The target is bacterial 3-dehydroquinate dehydratase.

Target sequence: MNENRTIALLHGCNLNLLGERDPEQYGEKKLGELEREFVNAARRGGISCITFQTNHEGELIEKIHELRKRVDGMVINPGAWTHYSYALHDALEMVAAPVVEVHLSDVANRKEEWRRHSVISDVCDLTISGKGMEGYMEALAWLTQRFGTGKADPSLRSG

Starting minibinder: QIRELDDALLERYRRSLSDSDAEDVLAALSDNEFVRYLLERDGGNRPVLTGLYEVEDGDDPDYLPQFEVYDARGRYIASTLVTVPASRSRR

A model of the two together, with the target as the first chain:
Amino acid sequence: MNENRTIALLHGCNLNLLGERDPEQYGEKKLGELEREFVNAARRGGISCITFQTNHEGELIEKIHELRKRVDGMVINPGAWTHYSYALHDALEMVAAPVVEVHLSDVANRKEEWRRHSVISDVCDLTISGKGMEGYMEALAWLTQRFGTGKADPSLRSG
Amino acid sequence: QIRELDDALLERYRRSLSDSDAEDVLAALSDNEFVRYLLERDGGNRPVLTGLYEVEDGDDPDYLPQFEVYDARGRYIASTLVTVPASRSRR
Repeated sequence: MNENRTIALLHGCNLNLLGERDPEQYGEKKLGELEREFVNAARRGGISCITFQTNHEGELIEKIHELRKRVDGMVINPGAWTHYSYALHDALEMVAAPVVEVHLSDVANRKEEWRRHSVISDVCDLTISGKGMEGYMEALAWLTQRFGTGKADPSLRSG
Repeated sequence: QIRELDDALLERYRRSLSDSDAEDVLAALSDNEFVRYLLERDGGNRPVLTGLYEVEDGDDPDYLPQFEVYDARGRYIASTLVTVPASRSRR
């Protein structure tokens, strides 16, 4: 019948200024708008969400430690920590649920070589980049399919 | 420590909610687990309620308070959305 599932949506450094960055790379949507759209989509499917954004790497690590056995899925966009934070890599490796790495920009086509490399992708179950908000919706759908038998509770599909 | 809501701020949020939900939401904001967790970790952190939204248009909507957390010097630390089930807040 109803499934009481929780997904965490985590955002890393500088993403609190989403909507004030280069719109060709990051779009014009503010972080709060993006998070509310994600939460609303999940709630239409009967899925609870916890969102968290910080510019402090230790805060993100501590949040992951708190959530690692308490959520059914995790969607994370770590910002620049994607490219160099082995501390984040090790924290994500300890998460008991599936983890989807999402990037707003198409990181493979960025000019800087260091932006093309993710040090966390090998501890994530899926990586999505360059799809803007749709990447987050794809992550949500992917996580939802891993919990069901291939169809959702009617409350999950009421949208 | 959770930010203390003054009467004017509380009245604003009461007007944005149905009467039956207002006291439940205010109680849940005062006892918000994420806000308390952040405050307990570092001491002196100050959660600020920056938005209050309804989610779902069904019989028993959830509420979605948005917090920003600042340190004692007023610097931004983190933000979070916290789901408050309306039906459970009243029980």

Every structure, gain, loss and tie below is computed rather than measured.

## Variant 1: Three tyrosines and a serine

Q: The binder's Y53 hydrogen-bonds to target R36, Y76 rests on target N16 and Q53, S79 pairs backbones with target Q53, and Y37 grazes target E62. Would Y37→H + Y53→Q + Y76→V + S79→I be preferred over the starting design?

A: No, predicted binding is far worse, and no reliable pose emerges. Losing the tyrosine contacts may contribute.

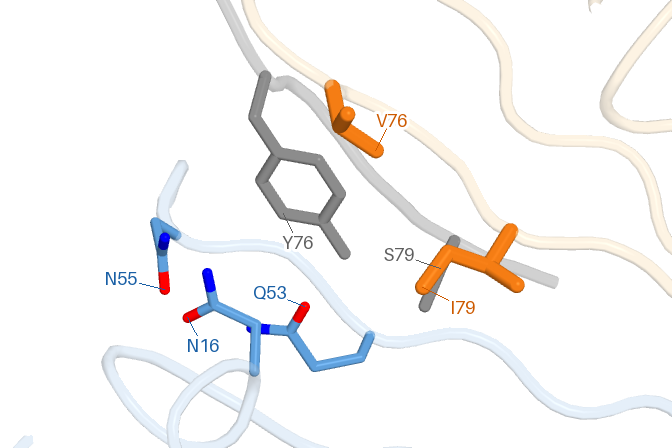
S79→I and Y76→V on the earlier pose near target N16, Q53 and N55, with old side chains gray, new ones orange and target residues blue. Each close-up shows one of several predicted models, with close polar atoms joined by dashes; some don't hold up in repeat predictions, and the text doesn't count them.

## Variant 2: Away from the contacts

Q: Loop residue D19 and strand residues D60 and V82 have no lasting contact with the target. Does D19→E + D60→R + V82→I bring stronger predicted binding?

A: Yes, and this becomes the current lead. The binder's F34 gains packing on target E66, but the new residues find no steady partners, so the cause is unclear.

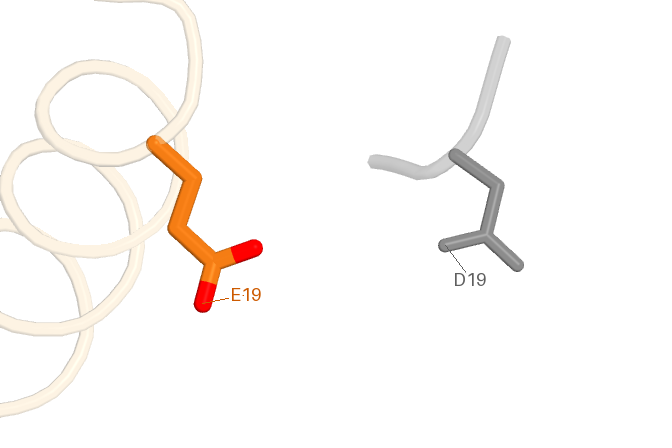
D19→E, with the old binder laid onto the new pose and no target residue nearby.

## Variant 3: Acids and hydrophobes

Q: The binder's loop residue F34 nestles against target I50, K63, E66 and L67. On the strands, E56 and D62 form salt bridges with target R44 and R43, and L64 touches target V39. Does F34→I + E56→A + D62→S + L64→K do anything to predicted binding?

A: Yes, it weakens it greatly, leaving no dependable pose. Removing both charge pairing and hydrophobic packing probably costs too much.

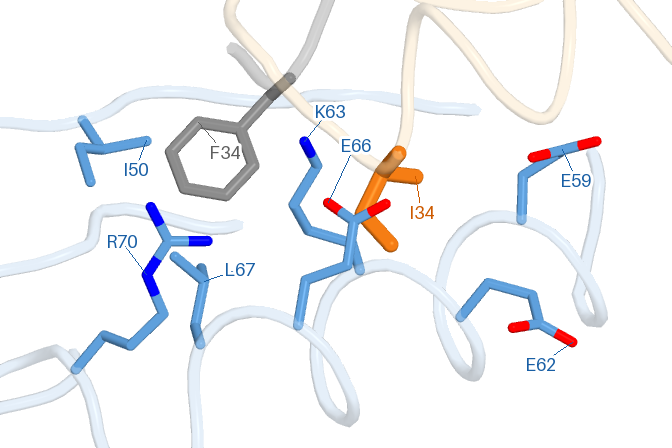
F34→I on the earlier pose, near target I50, K63, E66 and L67.

## Variant 4: Loop positions

Q: In the binder's loops, E33 pairs with target R70, F34 covers target I50 and L67, and Y76 lies against target N16, Q53 and N55. Would skipping E33→D + F34→L + Y76→R mean missing a better predicted binder?

A: No, modelled binding declines and the pose shifts. D33 loses the salt bridge, L34 moves to target T6, and R76 keeps only its hydrogen bond to target Q53. The aromatic rings may have helped seat the binder.

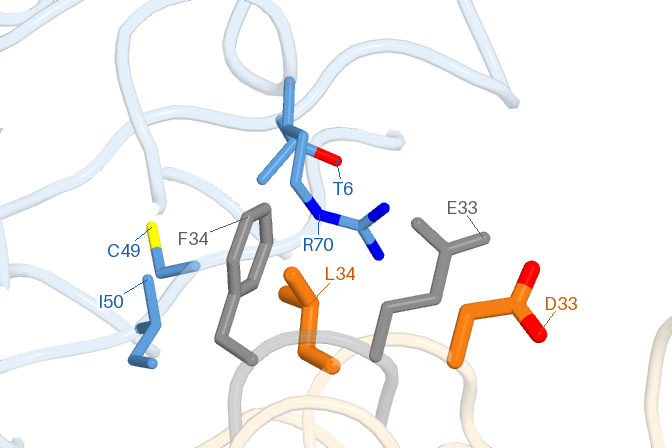
F34→L and E33→D near target T6, I50 and R70, with the old binder laid onto the new pose.

## Variant 5: Adding a hydroxyl

Q: A78, on the binder's third strand, sits against target F52 and T54. Would A78→S be preferred over the current lead?

A: Yes, it is predicted to bind far better and is carried forward. Serine keeps the same neighbours, while the binder's F34 trades target K63 and E66 for T6, D62 packs against target R43, and T80 meets target I50. With no new hydrogen bond to the target, a subtle reseating may explain the gain.

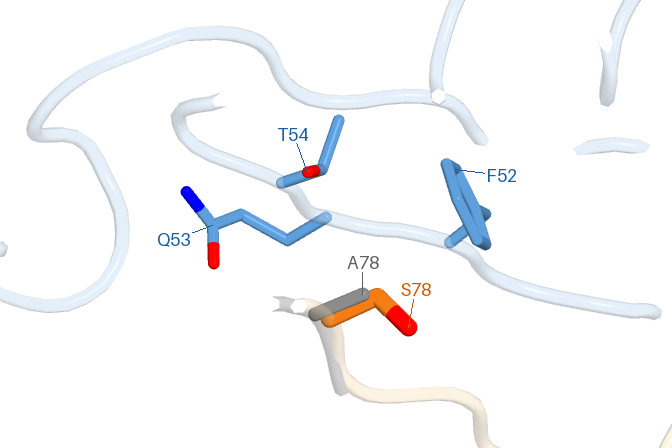
A78→S beside target F52, Q53 and T54.

## Variant 6: Two charges and a valine

Q: The binder's E33 pairs with target R70, V55 on the first strand contacts target R43, and R41 has no steady partner. Does E33→H + R41→S + V55→M strengthen predicted binding?

A: No, it roughly matches the current lead, which stays. H33 loses the salt bridge and L81 loses some packing, while M55 adds target V39. These effects may cancel.

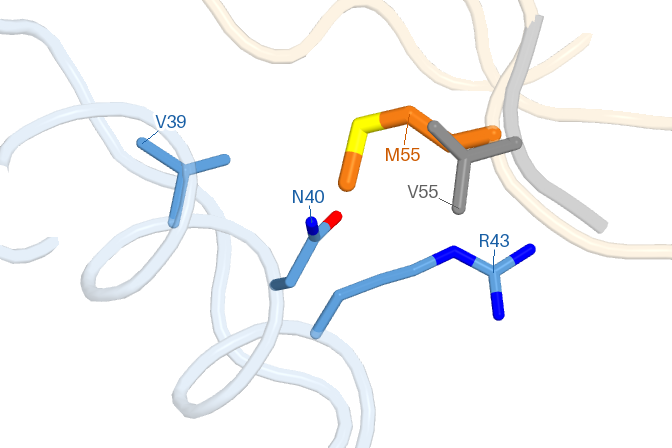
V55→M beside target V39, N40 and R43.

## Variant 7: Resizing side chains

Q: The binder's F34 touches target T6, I50 and L67, third-strand L81 reaches target helix residues E35, R36 and V39, and R60 is free. Does F34→S + R60→W + L81→V affect predicted binding at all?

A: Yes, it weakens it. S34 and W60 only skim the target, and V81 keeps its backbone bonds to target T51 but misses the helix. Lost hydrophobic packing is the likely cost.

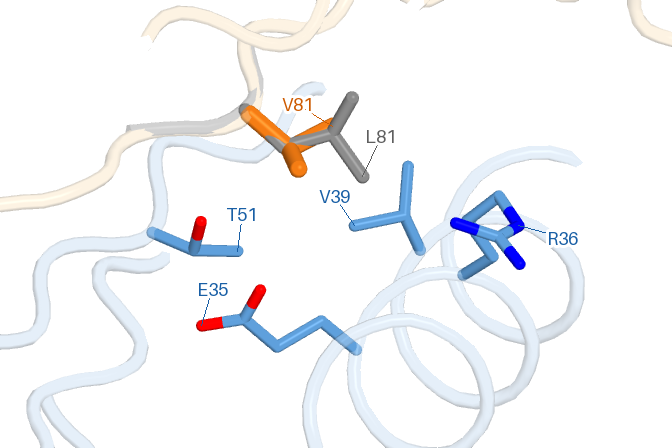
L81→V near target E35, R36, V39 and T51.

## Variant 8: Conservative swaps

Q: The binder's S78 lies against target F52 and T54, I82 touches target I50, and R60 remains free. Would dropping R60→K + S78→T + I82→M mean overlooking an improvement?

A: No, predicted binding falls sharply, with no trustworthy pose. Threonine's extra methyl might disturb the strand's fit, though that change isn't isolated.

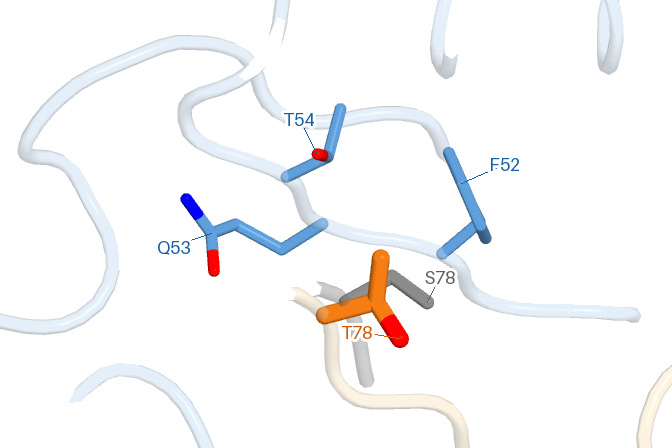
S78→T beside target F52, Q53 and T54.

## Variant 9: Arginine on the second strand

Q: The binder's Q66 only brushes target R36. Would Q66→R be favored over the current lead?

A: No, the lead is predicted to bind far better. R66 forms a salt bridge with target E35, but the binder's F34 leaves target T6 and I50, and Y37 leaves target E66. The new pairing may come at the expense of distant packing.

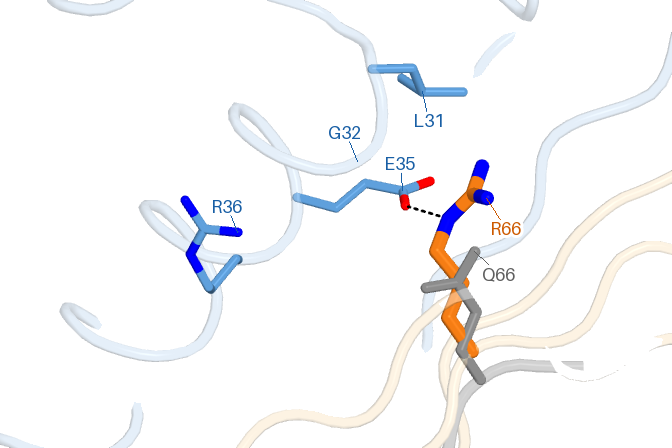
Q66→R near target G32, E35 and R36.

## Variant 10: Valines on the third strand

Q: The binder's E33 pairs with target R70, D57 touches target R43, I77 rests on target H56 and E59, and L81 reaches the target helix. Does E33→M + D57→E + I77→V + L81→V tighten predicted binding?

A: No, it weakens. E57 gains a salt bridge to target R43, but M33 gives one up, V77 loses target H56, and V81 again misses the helix. The shorter strand side chains plausibly fill the interface less well.

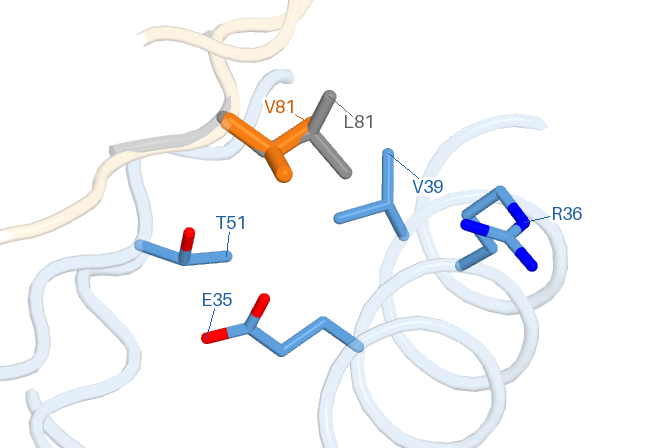
L81→V with target E35, R36, V39 and T51.

## Variant 11: Ring to acid

Q: Y53, on the binder's first strand, leans on target R36. Does Y53→E make any difference?

A: Yes, predicted binding strengthens, making this the current lead. E53 only grazes target R36, and the binder's L81 loses target V39, so packing doesn't explain it. Attraction between the acid and the arginine might.

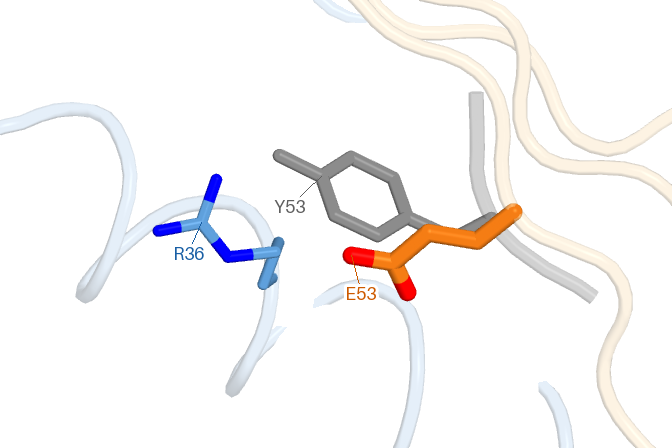
Y53→E beside target R36.

## Variant 12: Loops and the pairing strand

Q: The binder's F34 covers target T6, I50, L67 and R70, Y76 meets target N16 and Q53, and S79 and L81 pair backbones with target Q53 and T51. I'm tempted to drop F34→E + Y76→L + S79→K + L81→Y. Would I miss anything?

A: No, computed binding is far worse. Backbone pairing survives and Y81 hydrogen-bonds to target R36, but L76 hardly reaches the target. E34 pairs with target R70 while sitting near the like-charged target E66, so an acid probably suits this partly greasy patch poorly.

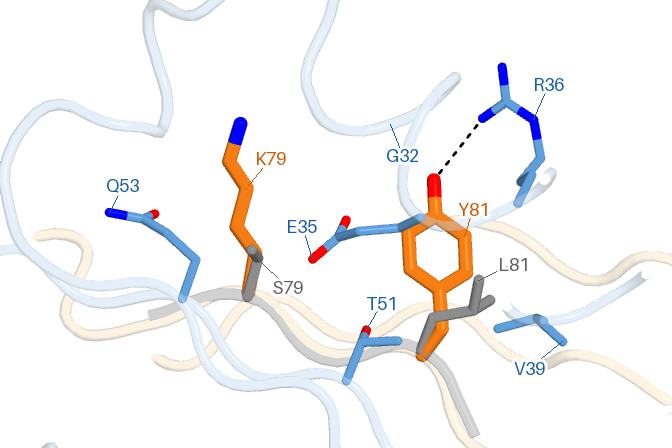
L81→Y and S79→K near target E35, R36, T51 and Q53.

## Variant 13: Serines and arginines

Q: The binder's helix residue V35 and strand residue P61 lack steady contacts, Q66 brushes target R36, and T80 touches target I50 and T51. Would V35→S + P61→R + Q66→R + T80→S be preferred?

A: Yes, predicted binding improves, and all four changes join the current lead. R66 pairs with target E35 and hydrogen-bonds to the backbone of target G32, S80 keeps the bond to target T51, and R60 now reaches target G46 and S48. Since Q66→R alone hurt an earlier lead, its value seems to depend on the surrounding sequence.

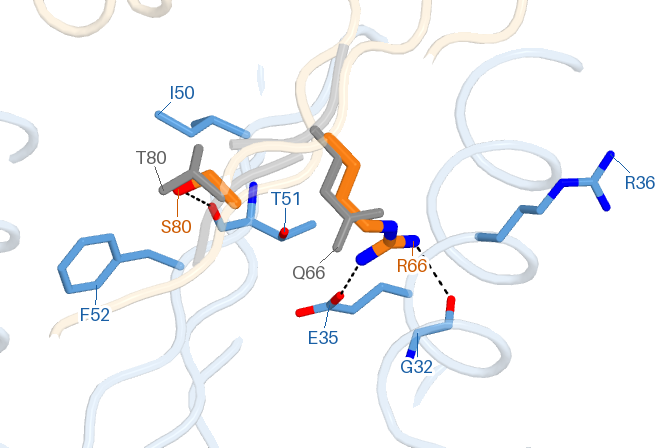
T80→S and Q66→R near target G32, E35, I50 and T51.

## Variant 14: Extra bulk and an amide

Q: The binder's F34 sits among target T6, I50, L67, R70 and V71, R60 bonds to target G46 and S48, and S78 touches target F52. Does F34→W + R60→Q + S78→M bring stronger predicted binding?

A: No, it weakens. W34 hydrogen-bonds to target T6 but loses target V71, Q60 switches to target R43, and M78 extends to target E59 and K63. The binder's Y76 and I77 lose packing, suggesting that the bulk unsettles the fit.

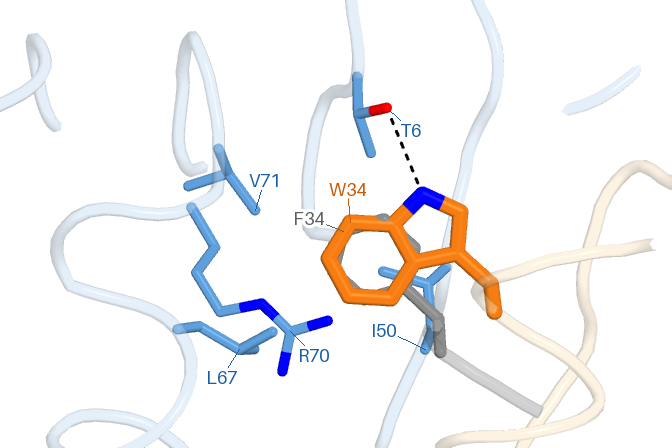
F34→W among target T6, I50, L67, R70 and V71.

## Variant 15: Trading polarity

Q: With the binder's F34 and R60 seated as before, V55 touches target R43 and S79 pairs with target Q53. Does F34→S + V55→D + R60→K + S79→V alter predicted binding?

A: Yes, it drops steeply. D55 gains a salt bridge to target R43 and V79 keeps the backbone pairing, but K60 has no steady partner and S34 retains only target I50. Emptying the phenylalanine's site probably contributes.

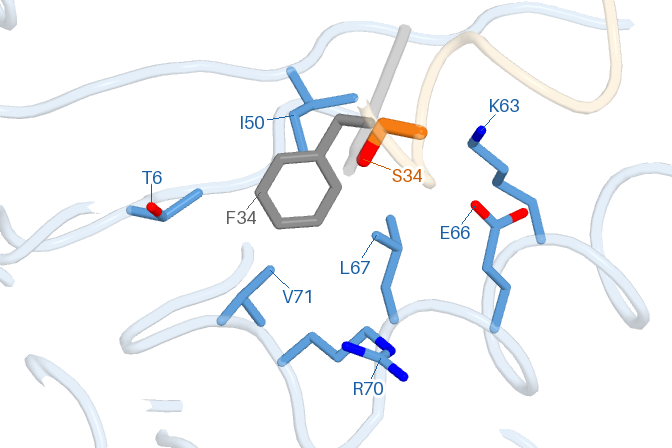
F34→S near target T6, I50, L67, R70 and V71.

## Variant 16: Moving hydroxyls

Q: The binder's loop residue T83 hydrogen-bonds to the backbone of target C49, while F34, R60 and S78 contact target I50, G46 and F52 respectively. Would omitting F34→Y + R60→F + S78→T + T83→V cost us an improvement?

A: No, expected binding is far weaker. Y34 relocates toward target F52 and K63, T78 adds target T54 and E59, and F60 and V83 lose their predecessors' hydrogen bonds. Both the displaced ring and the missing bonds could matter.

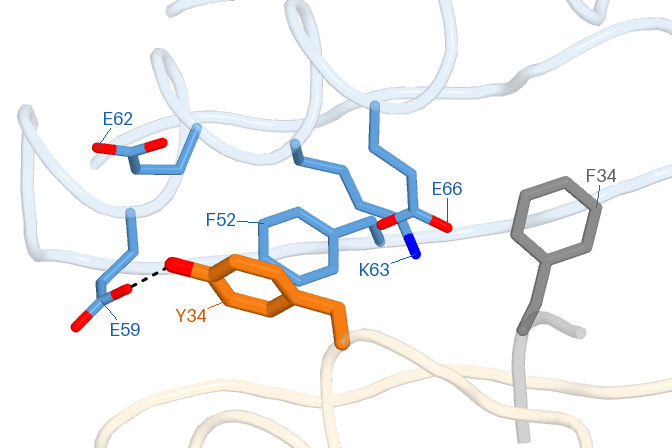
F34→Y near target F52, E59, E62 and K63, with the old binder laid onto the new pose.

## Variant 17: Reversing a charge

Q: The binder's E53 now forms a salt bridge with target R36. Would E53→R be preferred over the current lead?

A: No, the lead is predicted to bind far better. R53 has no lasting contact, and the binder's R66 loses its bond to target G32. Replacing attraction with repulsion is the likely cause, consistent with glutamate's earlier gain.

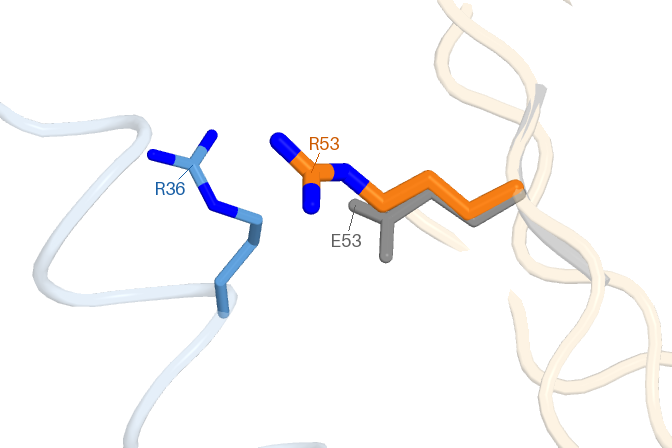
E53→R beside target R36.

## What this target wants

The best design is variant 13, predicted to bind far better than the start. It carries D19→E + V35→S + Y53→E + D60→R + P61→R + Q66→R + A78→S + T80→S + V82→I.

Final sequence: QIRELDDALLERYRRSLSESDAEDVLAALSDNEFSRYLLERDGGNRPVLTGLEEVEDGDRRDYLPRFEVYDARGRYISSSLITVPASRSRR

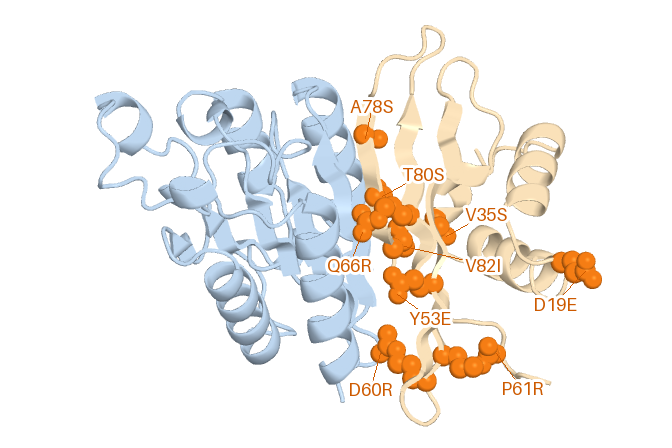
The final complex, with the target pale blue, the binder pale orange and side chains that differ from the start as orange spheres.

The predictions favor a binder whose residues 77 to 83 make backbone hydrogen bonds along the target strand from C49 to T54. Serine at binder position 78 gives the clearest gain. Leucine at 81 reaches the target helix, threonine at 83 bonds to the target backbone, and Y76 and I77 cover the other end.

Around that strand, they favor phenylalanine at binder position 34 against target I50, L67 and V71, and an acid at 53 facing target R36. The binder's D57 and D62 pair with target R43, while arginines at 60 and 66 make contacts that depend on context.

The clearest things to avoid are arginine at binder position 53 and assuming that a new salt bridge, like the one at 66, is enough. Variants that replace F34 or Y76, enlarge S78 or shorten L81 also consistently lose predicted binding, although each carries other changes that may share the blame.